Interviewer: The target is an Hsp70 family protein, possibly a single domain, from Candidatus Methanomassiliicoccus intestinalis: MKVYLGIDLGTTNSCISRITDMEDEPRVIETSASDKHTLPSVVSYEEDGIVVGDIAKQYLFDVKHKNKTIKLAKMYMGSEKRWKINENLSVTPVDVSAEVLKKLMEHYKNQYGNESYECIITCPANYMENKKILFWKQQKLLEFQLKVF

The starting binder is a 126-residue nanobody: QVQLVESGGGLVQAGGSLRLSCAVSGRTDSVFNIGWFRQAPGKEREFVAGINIVFNATYVADSAKGRFTISRDNAKNSVYLQMDSLKPEDTALYYCAASTEILGSSYYLPRAYDYWGQGTQVTVSS

Predicted starting complex, target first:
């Protein structure tokens, strides 16, 4: 059985889908209690750990947490943008996007365990010299679209 | 399964340059992070430089910033560490490591990496 994962890193919401060569249609992996199909692309750098998704989105509107909480990182990909979290921590759009991707993979792993898979990741907001995205767009992304969408 | 083979180490005088190579084979399309680490005798293994394959983003430790550059060649499945302005304190066994998980902020931690090469020795003389 071959497993394929499709990951869409969106500006406001991200999602992950799974299909096998034994299935006719993809299945979206549950990542949000409120939407079930998408994960808010929001990350908060809290003292006791990094928070991603619905809870981090709520933190955008909480005075105690909002200065540590980042949204819309995809808009700044490829720029010199940094967010200063505290005296010792500053993060880039890539750092924030990597945490979102990590969280999507955690949701997958929690539901399906440790599978051998092939993965296509799309990040359409920034196409500067990211060779993995360009490669997937030309070859693997097309194959994934035929199998997933 | 991922295999890593380092090369390019050697003896060089202070102020000189070396280019280390890490050849990656096996399930290379499942590798998300590659890092260079080093270990001097009697010291703990420490992060030198790393790359996130998804975003082609690079990280360099403060001790090497401005002197070392990490890059990759996708056609050869290889990652390079260009080391310029070498100092005697750069003397160490240099390891290449790979993770098949997305590391996020954990990219500098040795235990976050699943696969390791055997290392290549770099010796910088005065």
């Amino acid at each position: 059985m071959k497993v394929y994962l499709g990951i869409d890193l969106g500006t406001t919401n991200s999602c992950i889908s799974r299909i096998t060569d034994m299935e006719d249609e993809p299945r979206v992996i549950e990542t949000s209690a409120s939407d079930k199909h998408t994960l808010p692309s929001v990350v908060s750098y809290e003292e006791d750990g990094i928070v991603v998704g619905d809870i981090a989105k709520q933190y955008l509107f909480d005075v105690k947490h909002k200065n540590k909480t980042i949204k819309l990182a995809k808009m700044y990909m490829g720029s010199e943008k940094r967010w200063k979290i505290n005296e010792n921590l500053s993060v880039t759009p890539v750092d924030v996007s990597a945490e979102v991707l990590k969280k999507l993979m955690e949701h997958y792993k929690n539901q399906y365990g440790n599978e051998s898979y092939e993965c296509i990741i799309t990040c359409p907001a920034n196409y500067m010299e990211n060779k993995k995205i360009l490669f997937w767009k030309q070859q693997k992304l097309l194959e994934f679209q035929l199998k997933v969408f | 399964q991922v295999q890593l083979v380092e090369s390019g180490g050697g003896l060089v005088q202070a102020g000189g340059s070396l280019r280390l190579s890490c050849a990656v084979s096996g399930r290379t399309d499942s590798v998300f992070n590659i890092g260079w680490f080093r270990q001097a005798p009697g010291k703990e293994r420490e992060f030198v430089a790393g790359i996130n394959i998804v975003f082609n983003a690079t990280y360099v430790a403060d001790s090497a910033k401005g002197r070392f550059t990490i890059s990759r060649d996708n056609a050869k499945n290889s990652v390079y560490l260009q080391m310029d302005s070498l100092k005697p304190e750069d003397t160490a066994l240099y390891y290449c490591a790979a993770s098949t998980e997305i590391l996020g902020s954990s990219y500098y931690l040795p235990r976050a990496y699943d696969y390791w090469g055997q290392g290549t020795q770099v010796t910088v003389s005065s």

Where does it sit?

Designer: Mainly against the target helix running from V94 to K109, where hydrophobic side chains lie among charged ones. The binder reaches it with loops CDR2 and CDR3, and its numbering is sequential, not an antibody scheme. Every structure and binding change here is computed rather than measured.

Interviewer: The first mutant is F55S+G104H. Binder F55, in CDR2, nestles among target L9, M77, V94, S97, A98 and L101, while G104, in CDR3, grazes target A98 and E99. Which way does affinity shift?

Designer: Sharply downward, by prediction, and no reliable pose emerges. Serine probably leaves the hydrophobic patch uncovered, though histidine may also crowd the helix.

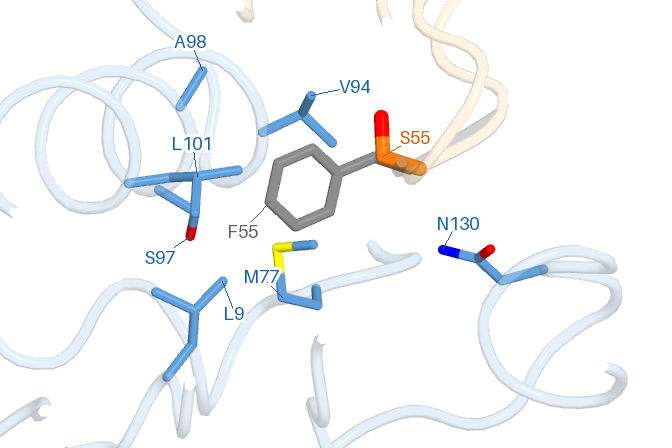
F55S is overlaid near target L9, M77 and L101, with the old side chain gray, the new one orange and target residues blue. The close-ups each come from a single predicted structure, whose polar contacts are dashed; only those that persist from model to model count as bonds in the text.

Interviewer: V54E+F55L changes that phenylalanine and its neighbour V54, which rests on target L101 and I121. What happens to the interaction?

Designer: It is predicted to loosen greatly, leaving the binder's placement uncertain. Burying glutamate against hydrophobic residues is a plausible cost, but leucine's share can't be separated.

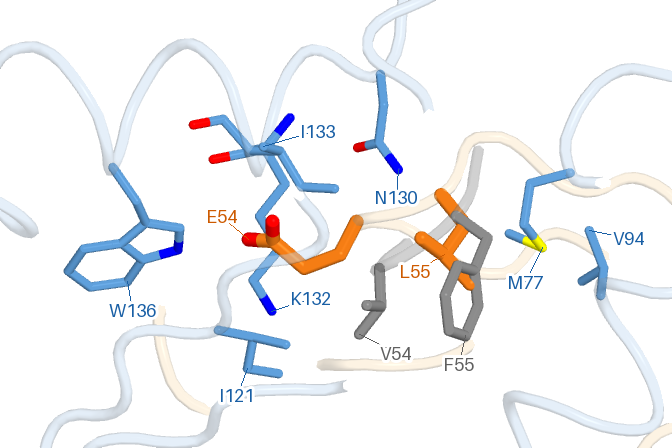
V54E+F55L is overlaid near target M77, V94 and I121.

Interviewer: In CDR2, N52 skims target A98; in CDR3, E101 forms a salt bridge with target K109. Does N52L+E101G compromise binding?

Designer: No, predicted binding roughly matches the start, which remains the current lead. The pose shifts, L52 still skims target A98, and G101 hardly reaches target K109. The bridge seems dispensable, unless leucine compensates.

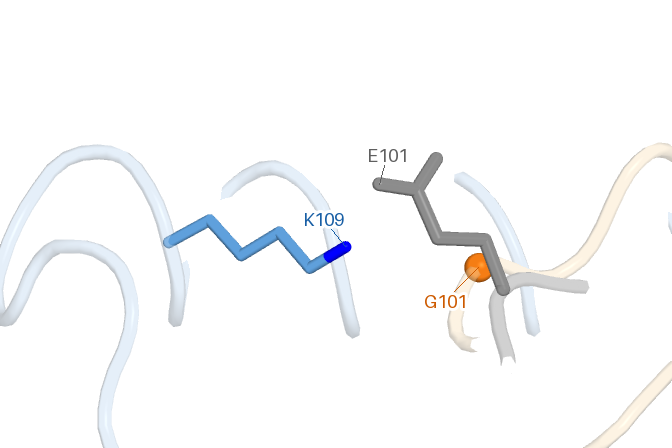
E101G appears beside target K109.

Interviewer: F32W+G104Y enlarges the CDR3 glycine and CDR1's F32, which brushes target Y117, I121 and K132. Is affinity left intact?

Designer: No, predicted affinity drops steeply, with no dependable complex. Either larger ring may lack room.

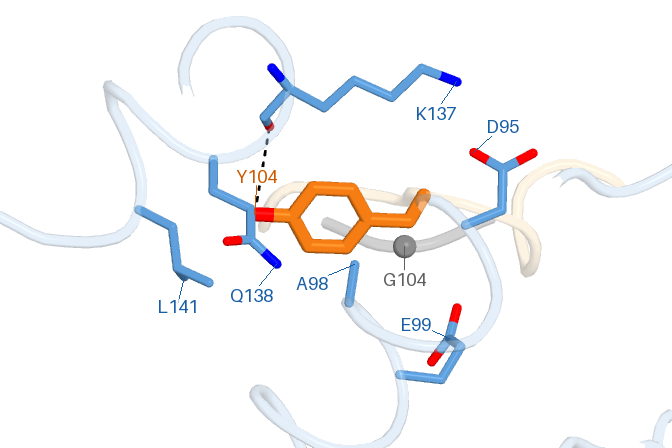
G104Y appears with target D95, A98 and E99.

Interviewer: F55L+E101I trims the binder residue on the hydrophobic patch and removes the partner of target K109. Does it compromise recognition?

Designer: Yes, severely in the model, which cannot place the binder convincingly. Reduced packing and a lost charge pair may add up.

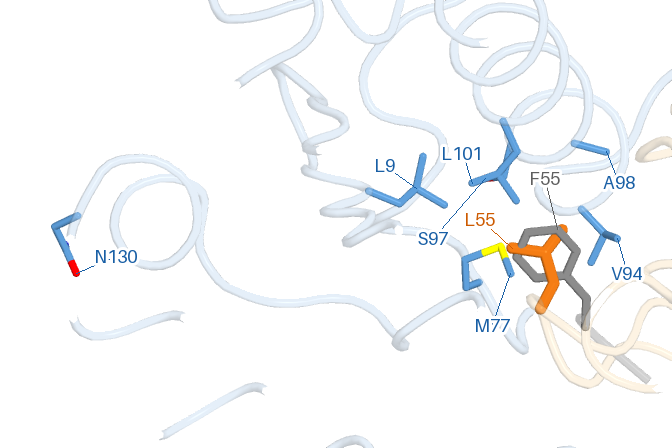
F55L appears among target L9, M77 and L101.

Interviewer: F55Q+Y59V alters the same patch contact and CDR2's Y59, which hydrogen-bonds to target D95. Does it reduce binding?

Designer: Yes, computed binding falls heavily, and no pose is trustworthy. Polar glutamine probably suits the patch poorly, and valine's side chain cannot hydrogen-bond.

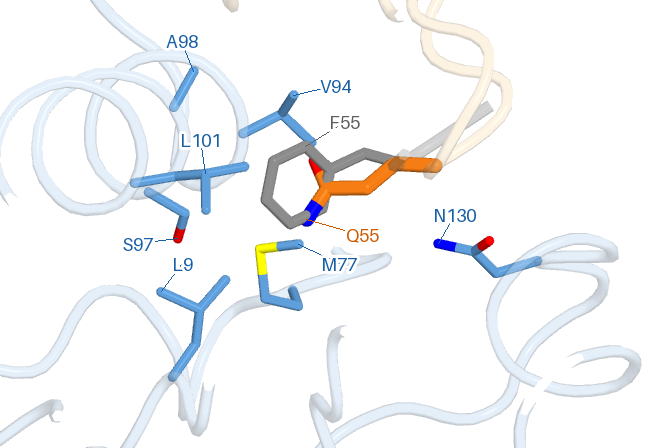
F55Q is overlaid near target V94, A98 and L101.

Interviewer: Binder I53, in CDR2, has no steady target contact, and G104 lies just against the helix. Which direction does I53L+G104S take affinity?

Designer: Downward; a large drop is expected, with no settled pose. The contacts don't explain it, though the loop may need glycine's flexibility.

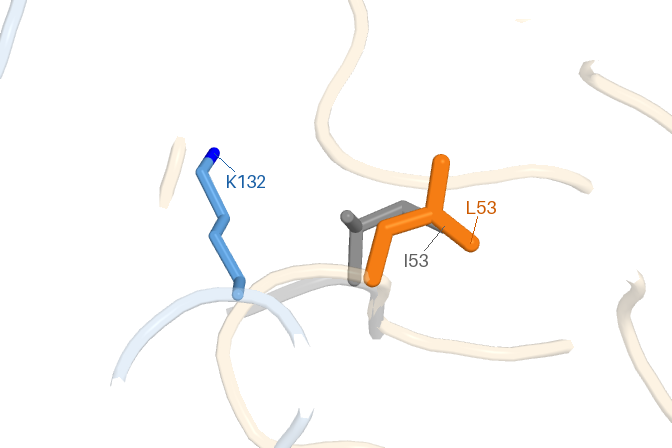
I53L is overlaid near target K132.

Interviewer: In CDR3, L103 lightly touches target K102, and the backbone of S105 hydrogen-bonds to target E99. What does L103E+S105K do to the interaction?

Designer: It loosens the modelled interaction drastically, and no credible arrangement remains. The charges look complementary, but these long side chains may disturb the loop's fit.

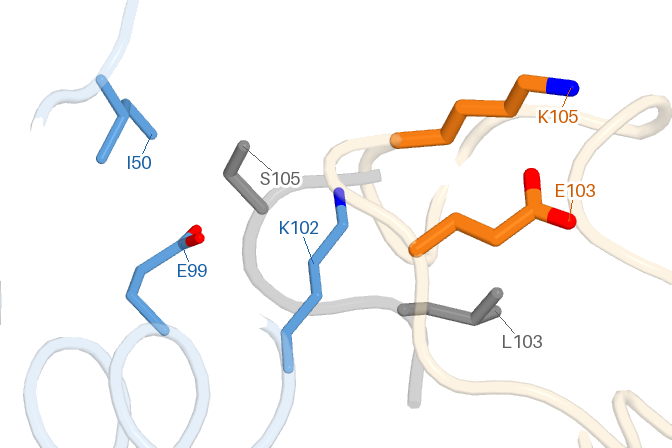
L103E+S105K is overlaid near target I50, E99 and K102.

Interviewer: N56G+Y59F replaces a CDR2 asparagine grazing target N130 and the tyrosine bonded to target D95. Does it compromise binding relative to the current lead?

Designer: Yes, predicted binding is far weaker, with the pose unresolved. Losing the hydroxyl may leave target D95 without a partner, or glycine may make CDR2 too mobile.

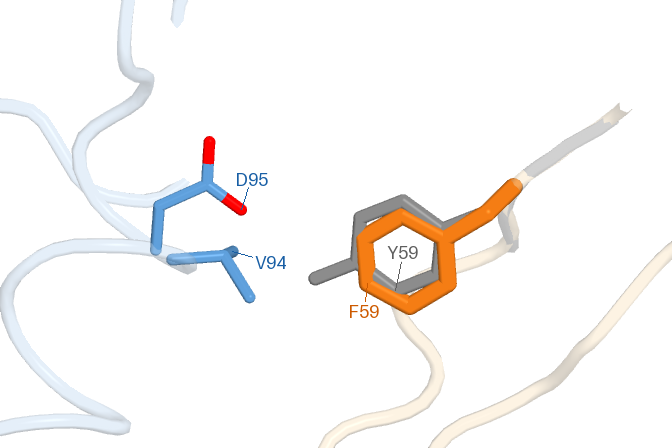
Y59F is overlaid near target V94 and D95.

Interviewer: F55L+Y59R replaces the binder's rings on the hydrophobic patch and at target D95. Does affinity stay as it is?

Designer: No, predicted affinity actually increases, and this becomes the current lead. In a shifted pose, L55 sits against target L9, S97, A98 and L101, while R59 lies on target V94 and forms a salt bridge with D95. Binder F32 and V54 gain target I120, and framework K65 pairs with target E80. Binder R27, V54 and E101 lose target S116, I121 and K109, respectively. Since F55L fares badly with other partners, arginine probably makes the difference, although neither substitution appears alone.

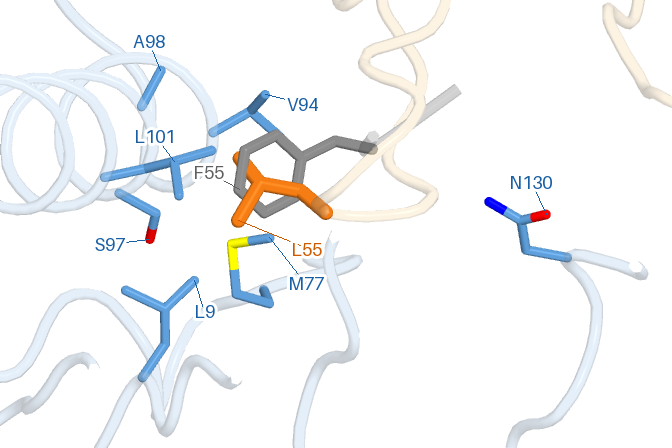
F55L appears with target L9, S97, A98 and L101.

Interviewer: Binder V54 now rests on target L101 and I120, while S105 only skims target L89, D95 and E99. Does V54I+S105N compromise recognition?

Designer: No, modelled recognition improves, and both substitutions carry forward. I54 keeps the same partners, and N105 settles against target L89. Binder I34 gains target F149, while F32 loses target I120. Isoleucine's extra carbon may fill space better, but asparagine could contribute as much.

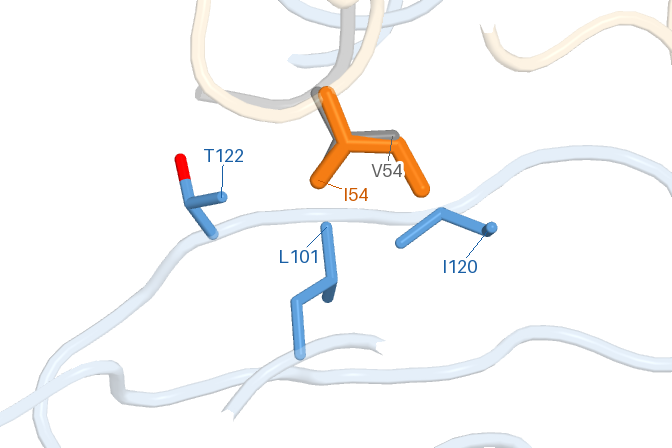
V54I appears with target L101, I120 and T122.

Interviewer: In this lead, binder I53 leans on target F149, and L55 on target S97, A98 and L101. Does I53P+L55R reduce binding?

Designer: Yes, greatly, according to a prediction that finds no firm pose. Arginine probably brings charge into the hydrophobic patch, and proline may distort CDR2.

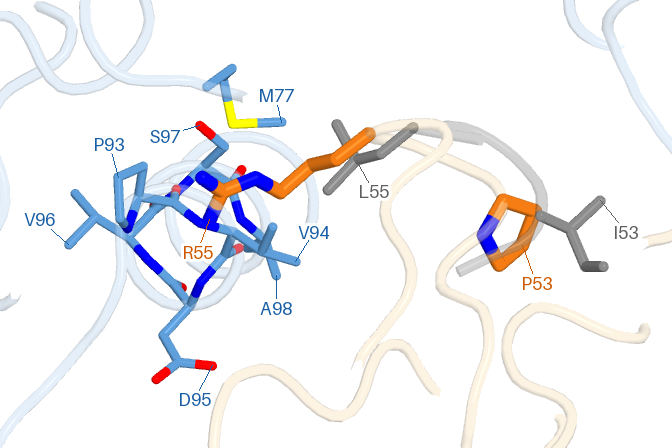
I53P+L55R is overlaid near target V94, S97 and A98.

Interviewer: L55I+I102W changes that leucine and CDR3's I102, which fits against target A98, L101, K102 and M105. Where does affinity go?

Designer: Far downward in the computation, with no reliable placement. Tryptophan may be too bulky against the helix, or isoleucine's branch near the backbone may fit poorly.

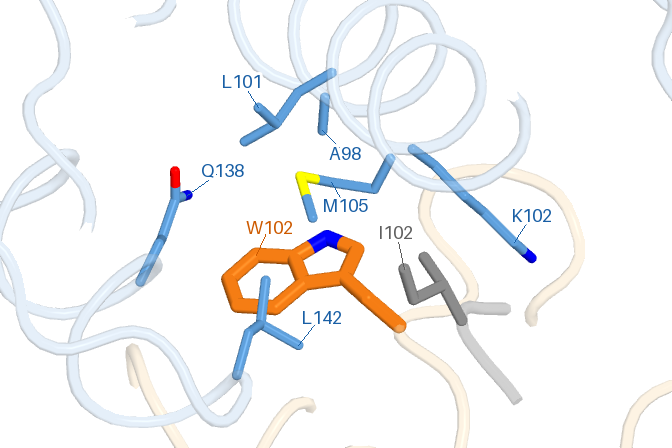
I102W appears with target A98, L101, K102 and M105.

Interviewer: Binder R59 contacts target V94 and D95, and G104 brushes target D95, A98 and E99. Say what R59E+G104P does to the interaction.

Designer: It is expected to loosen it severely, and the pose becomes uncertain. Glutamate likely repels target D95, while proline may constrain CDR3.

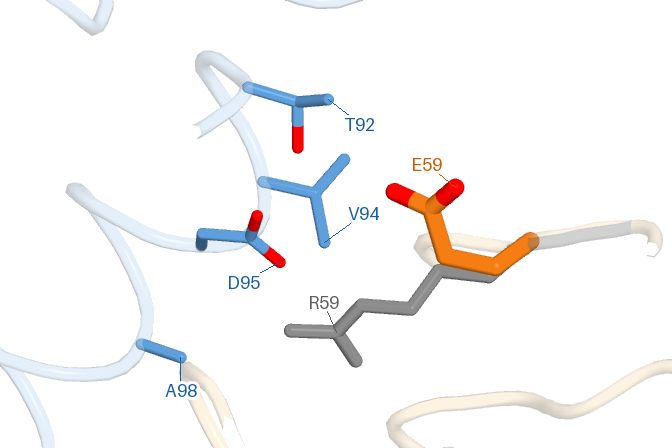
R59E is overlaid near target T92, V94 and D95.

Interviewer: I54L+R59K swaps the isoleucine on target L101 and I120 and the arginine paired with target D95. Is binding compromised relative to the current lead?

Designer: Yes, it is predicted to weaken. L54 keeps both partners. K59 retains the bridge and hydrogen-bonds to target T92, but loses the packing on target V94 and approaches the target's positive R82. Contacts also rearrange in CDR1 and CDR3. Repulsion and lost packing could explain the decline, as could leucine's shape.

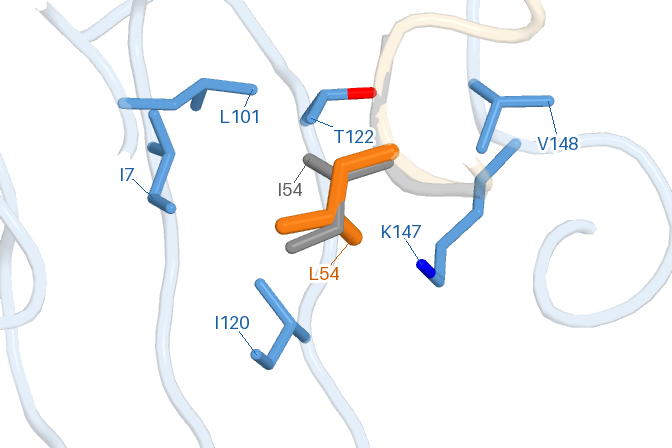
I54L appears with target L101, I120 and T122.

Interviewer: Binder N52 grazes target A98 and L101, and I53 rests on target F149. Does N52E+I53S leave affinity unchanged?

Designer: No, computed affinity rises, making this the current lead. E52 just brushes target L101, and S53 has no steady contact. Elsewhere, binder F32 gains target Y117 and I120, and E101 regains its bridge to target K109, while binder D29, I102 and N105 lose target Y117, A98 and L89, respectively. The new residues' contacts don't explain the gain, so it may come from the loops resettling.

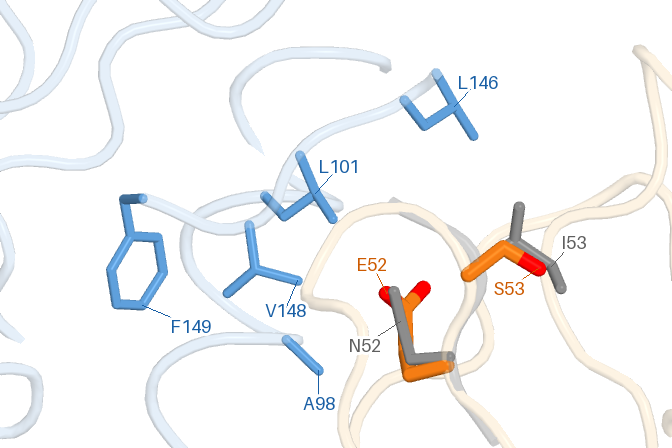
N52E+I53S appears with target A98, L101 and F149.

Interviewer: S53Q+A57N enlarges that serine and CDR2's A57, which sits against target V94. Is recognition compromised?

Designer: Yes, badly by prediction, with no convincing complex. Asparagine may be too large and polar beside target V94, though glutamine could also unsettle the loop.

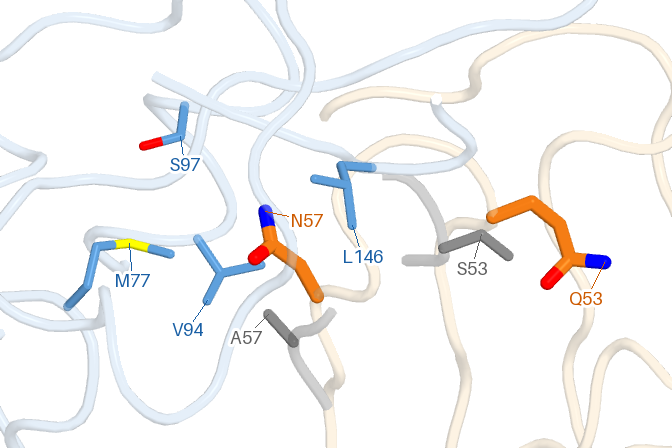
S53Q+A57N appears with target M77, V94 and L146.

Interviewer: Which design comes out best overall?

Designer: The one carrying N52E+I53S+V54I+F55L+Y59R+S105N, which has a confidently modelled interface and is predicted to bind far better than the start: QVQLVESGGGLVQAGGSLRLSCAVSGRTDSVFNIGWFRQAPGKEREFVAGIESILNATRVADSAKGRFTISRDNAKNSVYLQMDSLKPEDTALYYCAASTEILGNSYYLPRAYDYWGQGTQVTVSS

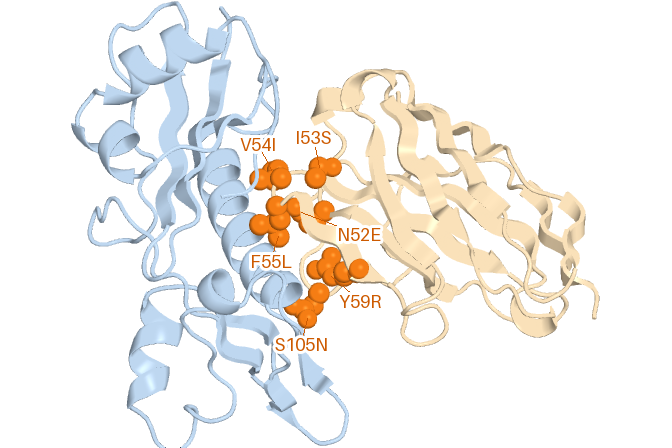
The final complex shows the target in pale blue and the binder in pale orange, with side chains that differ from the start as orange spheres.

Interviewer: What does this target want from a binder?

Designer: The predictions favor medium-sized hydrophobic side chains around target L101, supplied by binder I54, L55 and I102. Beside them, aromatic F32 covers target Y117 and I120, and small A57 fits against target V94.

Around that core they favor complementary charges: binder R59 with target D95, K65 with target E80 and, perhaps less critically, E101 with target K109. The binder's neutral, polar N105 hydrogen-bonds to target Y45, lies against target I50 and D95, and makes a backbone hydrogen bond with target E99.

They argue against polar or charged residues at binder positions 54 and 55, extra bulk at 57 or 102, losing the partner for target D95, and replacing binder G104. Because every mutant carries two substitutions, each single-position preference remains an inference.